Substitutions in a nanobody against a Sharpea single-strand binding protein

A histidine on one of the target's β-strands marks this site, offering a ring that can both pack against side chains and form hydrogen bonds. Nearby runs a loop of mixed acidic and hydrophobic residues. The target is a single-strand binding protein family member from Sharpea, and the binder is a nanobody. All structures here are predicted, and every change in binding is a computational model's assessment of them, with nothing measured.

Target sequence: MSSFVFIEGEVATMPDFEVLHSIHDDALMHIRVRRPFDDVPGRREYDLIPVTMWNGIGCEIRDRFEIGDRIKITGRLLNIEKQPLYEHYHVMIVRAHEYEKLE

Starting nanobody: QVQLQESGGGLEQPGGSLRLSCATSGVPSDTFRMGWYRQAPGKQRELVATFIVDGLTIYADFVEGRFTISRDNAKNTVYLQMNGLRPEDTAVYYCHAKNVTTKRRGENDYWGQGTQVTVSS

Structure prediction before any mutation:
Amino acid sequence: MSSFVFIEGEVATMPDFEVLHSIHDDALMHIRVRRPFDDVPGRREYDLIPVTMWNGIGCEIRDRFEIGDRIKITGRLLNIEKQPLYEHYHVMIVRAHEYEKLE
Amino acid sequence: QVQLQESGGGLEQPGGSLRLSCATSGVPSDTFRMGWYRQAPGKQRELVATFIVDGLTIYADFVEGRFTISRDNAKNTVYLQMNGLRPEDTAVYYCHAKNVTTKRRGENDYWGQGTQVTVSS
């Protein structure tokens, strides 16, 4: 059983290879996704979505993308907290399996 | 200009507490991740805790819930509250900032001078 995540947005940060070293040889980046129909004045109009991937995929993205480039990610949800969910607020992040550079 | 200045280190007993401070400038939160590393003698510098750009905090496994990273944006200061100190926490603690919106190596990491934390048995 698995989850499926599809994200389309803009590269907000470059892959960072040092933050998640304790989990695997993983990179972390962020994709900016504009919120549709945001009716609340003064609220942030976008989400910063954390996305992890193998260092190899991270290197490809670093080499092929610039900040602001449009990107599509296909992947699954991943929990990075090591403590029980109820006792500690944890963050669900996206684990990328595939990416595509968009025009 | 990025500037980082640590303070708050010192000598403490096992089980004790210290609060480290890092006065910052030139580190916008949407551009930099900010945090703390430490380096014990003869060991490589290692991540302790960091804020990343989406507001997530990440702690090294050895922290085991004993340390808490926080910030006061009005004072441009990042803190590390260290509780339950152990002799193995003895190290120089460095404030660190990394620009996560650039590919340029060697010009995207910034370090303070370090503050010594010593936990005697």

Numbering is sequential along each chain and follows no antibody scheme. Every substitution is in the binder, and each variant is built on and compared with the working design, the best so far.

1. Arg33→Tyr in CDR1 increases predicted affinity. Arginine forms salt bridges with target Asp16 and Glu18 and rests against Val19, whereas tyrosine packs against target Asp16, Val19 and His30. The pose shifts, and binder Val53 gains contact with target Thr13. An aromatic ring spanning loop and strand may be worth more here than the lost charge pairs. Tyr33 enters the working design.

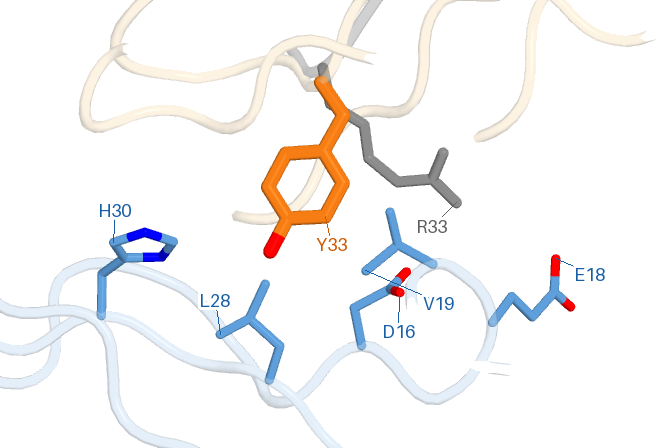
Arg33→Tyr, with the old side chain in gray, the new one in orange, and target Asp16, Glu18, Val19 and His30 in blue. Here and below, any dashes link polar atoms that lie close in one sampled model; the text counts only contacts that most of the models share.

2. Tyr33→Gly in CDR1 with Val100→Ile in CDR3 ranks far lower. The model cannot place this variant reliably, so its contacts are unknown. Glycine removes the ring lying against target Asp16, Val19 and His30, while isoleucine enlarges a residue that meets target Thr13 and pairs its backbone with that of Met14. Either could be responsible, and neither is kept.

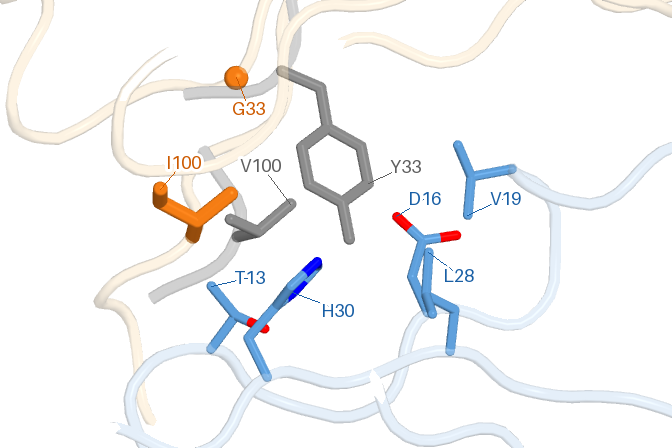
Val100→Ile and Tyr33→Gly, with target Thr13, Asp16, Val19 and His30.

3. Ile52→Leu in CDR2 with Arg104→Lys in CDR3 outperforms the working design in silico. Leucine retains the packing against target Leu28 and His30 and also reaches Val19. Position 104 has no lasting target contact with either side chain. Moving the branch point outward plausibly fits this hydrophobic patch better, although the two substitutions are not tested separately. Both are carried forward.

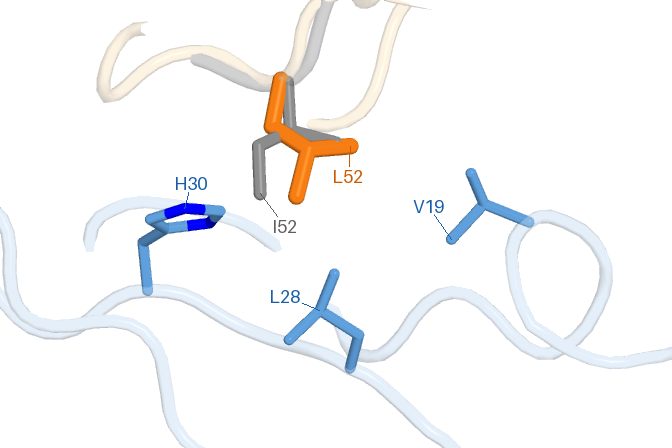
Ile52→Leu beside target Val19, Leu28 and His30.

4. With Leu52→Phe and Tyr59→Arg, both in CDR2, predicted affinity decreases. Phenylalanine meets the same target residues as leucine: Val19, Leu28 and His30. Position 59 goes from grazing target Ile23 to grazing Gln83, Pro84 and Leu85. Binder Leu56 loses its contact with target Val91, perhaps because the larger ring displaces CDR2. The working design stands.

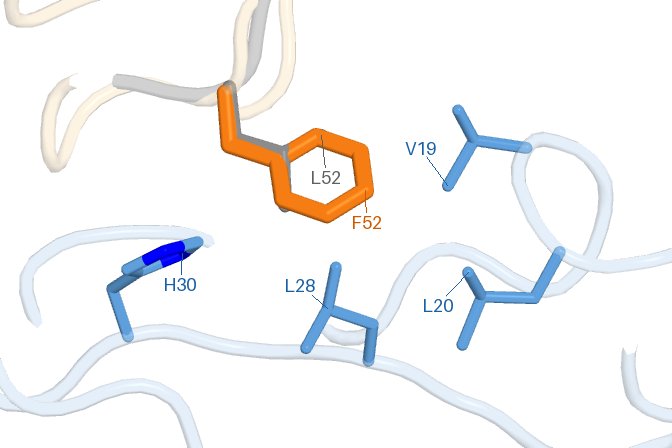
Leu52→Phe among target Val19, Leu20, Leu28 and His30.

5. Tyr59→Phe in CDR2 with Asp109→Ala in CDR3 leaves the ranking essentially unchanged. Tyrosine only brushes target Ile23, while phenylalanine packs against target Pro84. Alanine removes a negative charge near target Glu18 and makes no lasting contact itself. Both changes look chemically helpful, so the contacts do not explain the lack of gain. Neither is adopted.

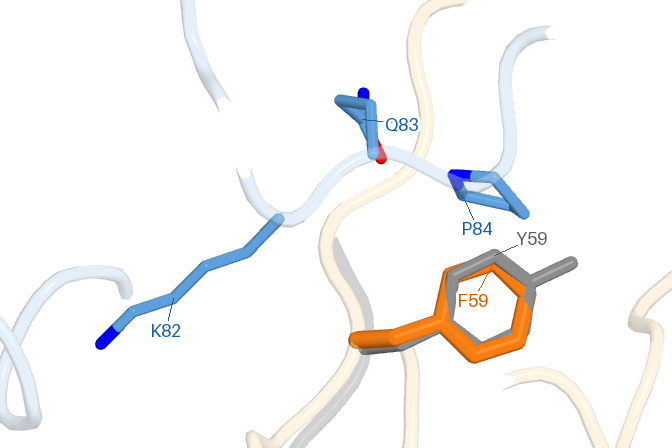
Tyr59→Phe near target Lys82, Gln83 and Pro84.

6. Thr50→His in CDR2 is inferior by the score. Histidine packs against target Val19, which threonine hardly reaches. Binder Val53 also gains contact with target Leu48, and binder Asp54 with target Pro50. These additions do not account for the decline, though partly burying a polar ring without a hydrogen-bond partner may carry a cost. The working design keeps Thr50.

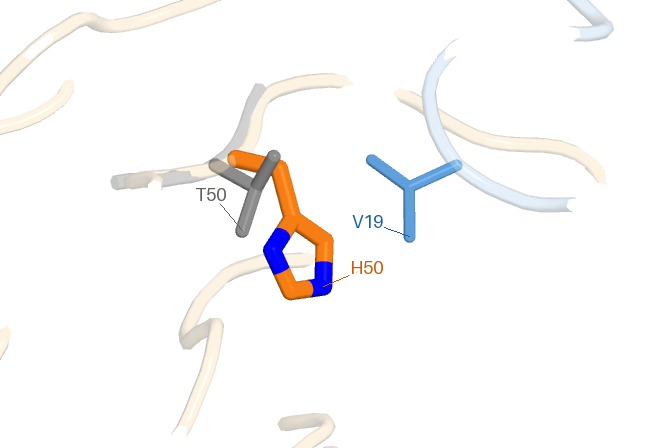
Thr50→His next to target Val19.

7. The variant carrying Asp54→Thr in CDR2 and Arg105→Gly in CDR3 ranks lower. Aspartate lies against target His30 and hydrogen-bonds to it, whereas threonine meets target Leu48 instead. Position 105 has no persistent contact either way, yet binder Lys98 loses its salt bridge to target Glu18, and binder Lys103 loses its hold on target Met14 and the Arg62 backbone. New packing of binder Leu47 and Ile58 against target Val19 and Leu20 does not compensate. The missing His30 bond or a more flexible CDR3 could be the cause, and the variant is dropped.

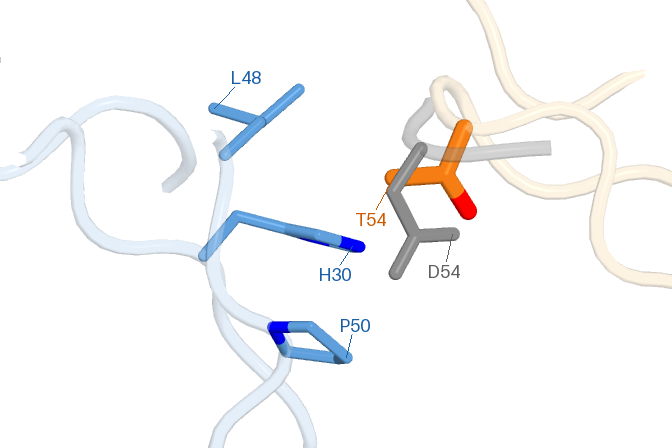
Asp54→Thr with target His30, Leu48 and Pro50.

8. Tyr33→His in CDR1 with Leu56→Arg in CDR2 underperforms in silico. The smaller ring only skims target Asp16, Val19 and His30. Arginine exchanges contact with target Val91 for packing against Pro50 and a hydrogen bond to the Met92 backbone. Binder Thr50 gains target Val19, but binder Leu52 loses target Leu28 and His30, and binder Val53 loses target Thr13. Looser central packing is a likely reason, and neither substitution is retained.

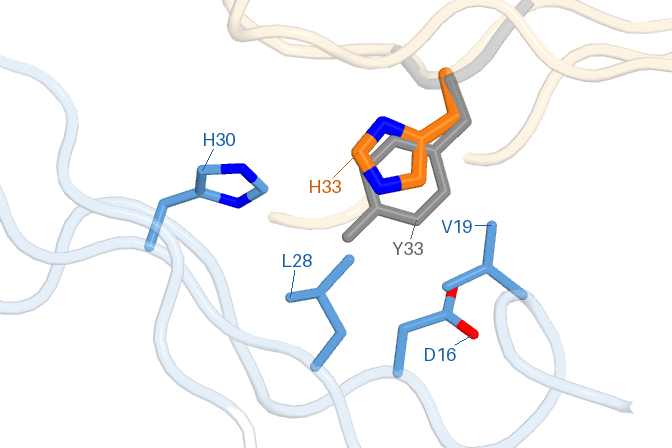
Tyr33→His facing target Asp16, Val19, Leu28 and His30.

9. After Thr101→Gly and Thr102→Tyr in CDR3, predicted affinity decreases sharply. Thr101 packs against target Ile67, while glycine has only glancing contact with target Ala12 and Ile67. Position 102 stays marginal, moving from target Met14 to Ile67. Binder Lys103 loses its contact with target Met14 and its hydrogen bonds to the backbones of Arg62 and Phe65, suggesting that this stretch helps position the lysine. Both threonines stay.

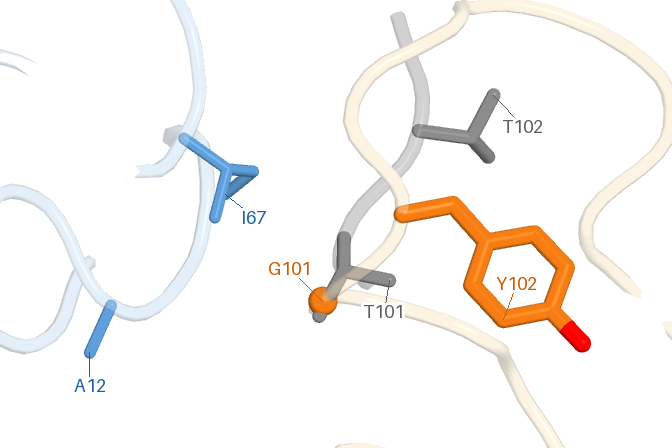
Thr101→Gly and Thr102→Tyr near target Ala12 and Ile67.

10. Val53→Ser in CDR2 ranks lower. Valine sits against target Thr13 and His30, whereas serine scarcely reaches these or target Leu48. As the only substitution, it suggests that nonpolar bulk serves this spot better than a small hydroxyl group. Val53 remains.

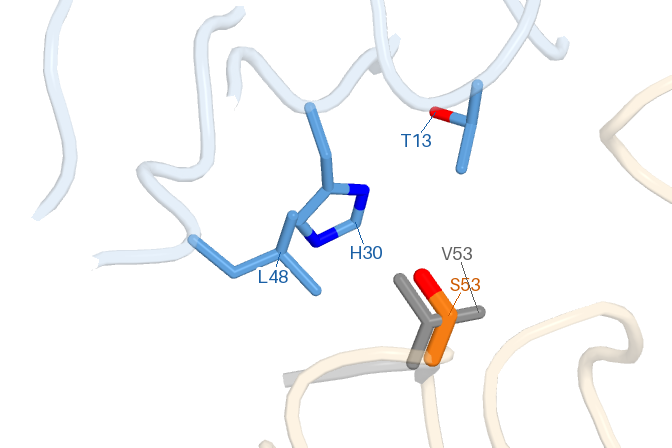
Val53→Ser beside target Thr13, His30 and Leu48.

11. Leu52→Phe, Val53→Ile, Asp54→Ser and Thr57→Pro, all in CDR2, are together far inferior by the score. Phe52 keeps leucine's partners, and Ile53 adds target Leu48 to valine's. Ser54 preserves the hydrogen bond to target His30 but moves its packing to Leu48. Position 57 has no stable contact before or after. The contacts do not explain so large a decline, though crowding or backbone strain from proline might. The set is discarded.

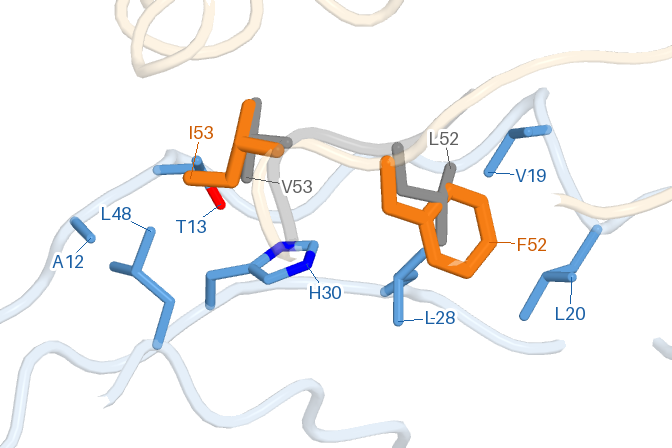
Leu52→Phe and Val53→Ile with target Thr13, Val19, Leu28, His30 and Leu48.

12. Tyr33→Lys in CDR1 greatly decreases predicted affinity. Lysine forms a salt bridge with target Asp16 but gives up the ring's packing against Asp16, Val19 and His30. Binder Lys98 also stops packing against target Asp16. In these surroundings, the charge pair apparently cannot replace the aromatic surface. The working design is unchanged.

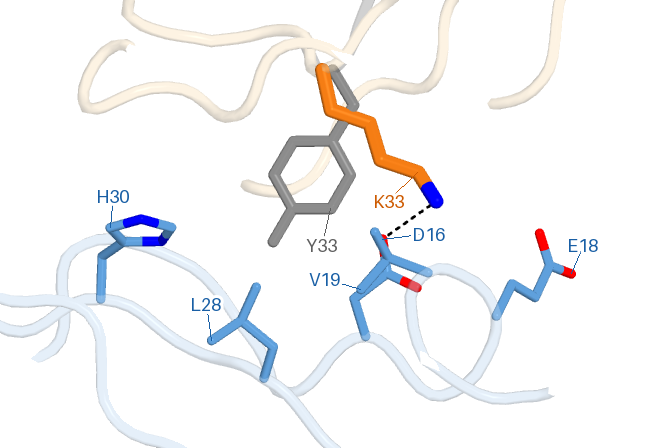
Tyr33→Lys with target Asp16, Glu18, Val19 and His30.

13. A variant combining Asp54→Leu and Leu56→Pro in CDR2 with Val100→Asn and Arg105→Leu in CDR3 ranks far lower. No dependable binding arrangement emerges. Leucine cannot reproduce aspartate's side-chain hydrogen bonding to target His30, and the hydrophobic residues facing target Val91 and Thr13 are both replaced. With both loops altered, no single cause can be assigned. Nothing is carried forward.

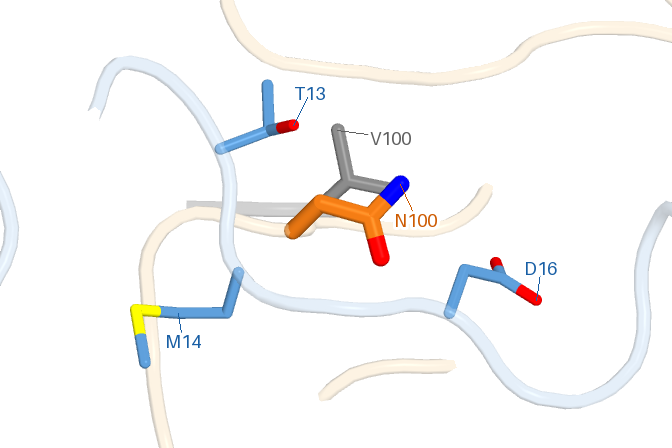
Val100→Asn alongside target Thr13, Met14 and Asp16.

14. With Ser29→Tyr and Tyr33→Lys in CDR1 and Thr50→His and Asp54→Ser in CDR2, predicted affinity increases. Lys33 again trades aromatic packing for a salt bridge to target Asp16, but now also hydrogen-bonds to the Glu18 backbone. His50 bonds to the backbone of that same residue and packs against target Val19. Ser54 keeps both the bond and the packing at target His30, and position 29 stays off the interface. Binder Leu56 gains target Pro50, while binder Val53 loses target Thr13.

Lys33 and His50 each rank lower alone (variants 12 and 6), where neither makes the backbone bond. They may therefore support each other, although contributions from Ser54 and Tyr29 cannot be excluded. All four substitutions enter the working design.

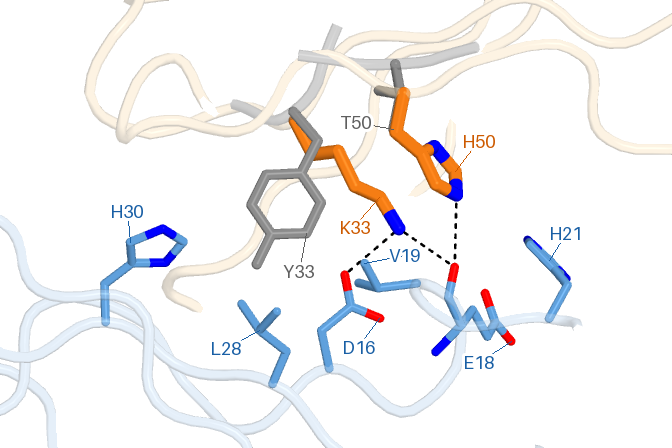
Tyr33→Lys and Thr50→His with target Asp16, Glu18, Val19, His21 and His30.

15. Thr101→Leu in CDR3 underperforms by a wide margin in silico. The side chain leaves target Ile67 for Ala12, and the pose shifts. Binder Lys33 and His50 both lose their bonds to the target Glu18 backbone, and the binder's framework Leu47 parts from target His21. Binder Val53 and Lys103 gain target Leu48 and Ile67, respectively, without offsetting this. The longer side chain seems to tip the binder away from the acidic loop, and Thr101 is kept.

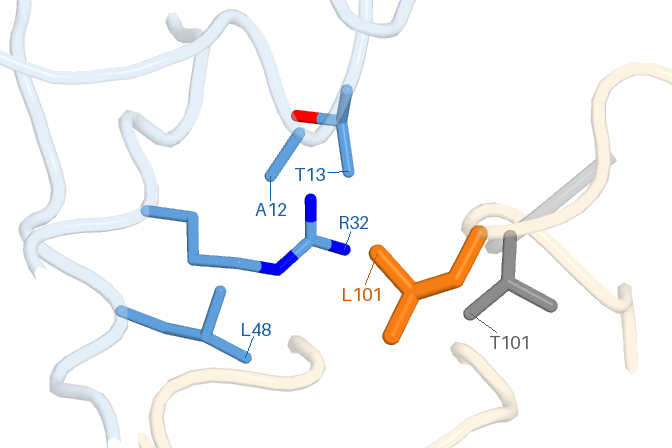
Thr101→Leu, with the old binder laid onto the new pose, near target Ala12, Thr13, Arg32 and Leu48.

16. Val53→Pro in CDR2 is inferior by the score. Proline touches target His30 as valine does, but the neighboring binder Ser54 no longer packs against that ring. Proline's constrained backbone may reshape the turn. The working design retains valine.

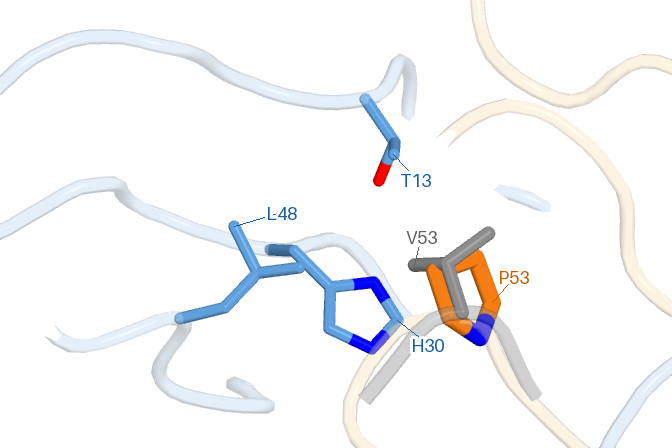
Val53→Pro beside target Thr13, His30 and Leu48.

17. Lys33→Ala in CDR1, with Leu52→Phe, Ile58→Leu and Tyr59→Leu in CDR2, decreases predicted affinity. Alanine gives up the links to target Asp16 and Glu18, while Phe52 keeps leucine's contacts. Position 58 moves from target Leu20 and Ile80 to Val19. Leu59 only grazes target Pro84, and the backbone hydrogen bond to target Gln83 passes from binder position 59 to Thr57. Binder His50 also loses its bond to target Glu18, and binder Leu47 its contact with target His21. This fits a partnership between Lys33 and His50 without isolating it. The variant is set aside.

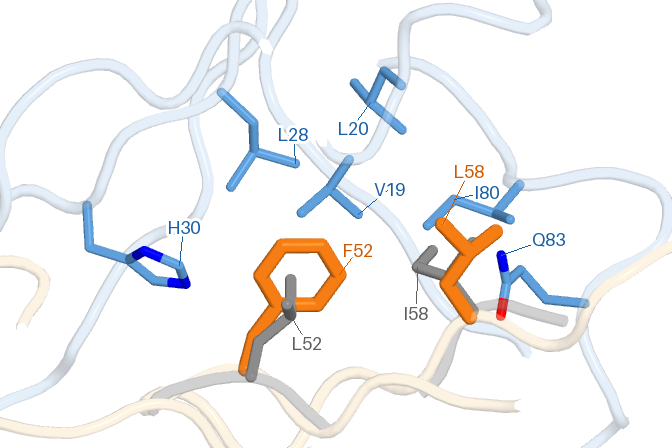
Leu52→Phe and Ile58→Leu with target Val19, Leu20, Leu28, His30 and Ile80.

18. Thr57→Phe in CDR2 ranks lower. Threonine has no lasting target contact, and phenylalanine merely brushes target Gln83. The contacts say little about why, though a large hydrophobic ring with little to pack against may be unfavorable. Thr57 stays.

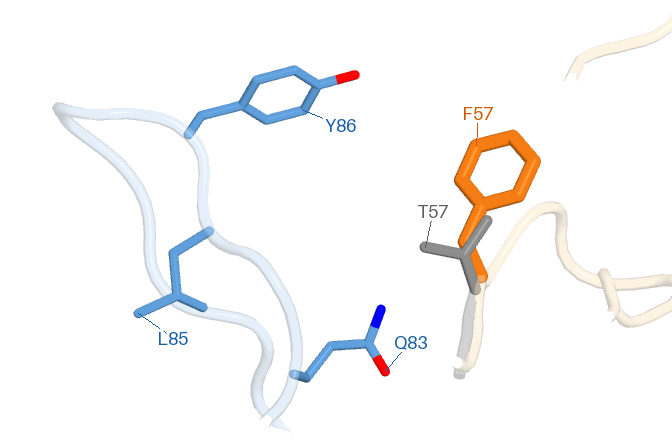
Thr57→Phe near target Gln83, Leu85 and Tyr86.

The best design overall is variant 14, which differs from the start by Ser29→Tyr, Arg33→Lys, Thr50→His, Ile52→Leu, Asp54→Ser and Arg104→Lys. It ranks far higher than the starting nanobody, and its interface is predicted with moderate confidence.

Final nanobody: QVQLQESGGGLEQPGGSLRLSCATSGVPYDTFKMGWYRQAPGKQRELVAHFLVSGLTIYADFVEGRFTISRDNAKNTVYLQMNGLRPEDTAVYYCHAKNVTTKKRGENDYWGQGTQVTVSS

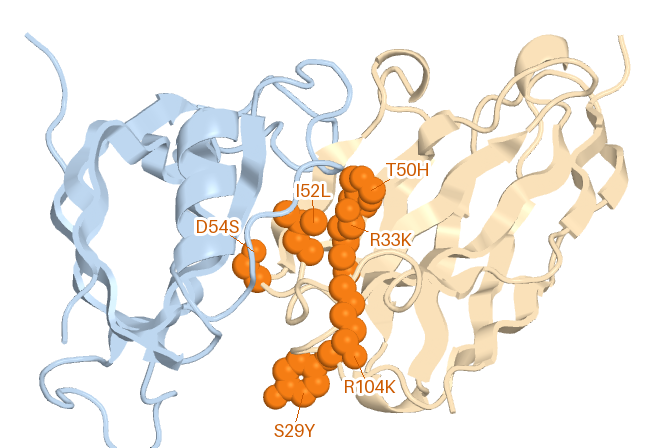
The final complex, with the target in pale blue, the binder in pale orange, and side chains that differ from the start as orange spheres.

At the target's acidic loop, the predictions favor positive charge accompanied by hydrogen bonds to the backbone. Binder Lys33 pairs with target Asp16 and joins binder His50 at the target Glu18 backbone, while binder Lys98 forms salt bridges with both acids. Lys33 and His50 are favored only in the combination that also brings Ser54 and Tyr29. With threonine at 50, tyrosine is preferred at 33.

Around target His30, the predictions favor medium-sized aliphatic side chains, binder Leu52 and Val53, beside a small hydrogen-bonding residue such as serine or aspartate at 54. Binder Leu56 and Ile58 extend the hydrophobic surface across target Leu20, Pro50, Ile80 and Val91. In CDR3, Val100 pairs with the target Met14 backbone, compact Thr101 meets target Ile67, and Lys103 engages target Glu66 and the backbones of Arg62 and Phe65. Binder Lys98 and Lys103 are never varied, so their value is inferred from contacts alone.

Single substitutions argue against serine or proline at binder position 53, phenylalanine at 57 and leucine at 101. Phenylalanine at 52, glycine in the contact loops and other CDR2 prolines appear only in lower-ranking combinations, so the case against each is less certain. Added contacts alone do not ensure higher predicted affinity, especially when they come at the expense of existing hydrogen bonds to the target backbone.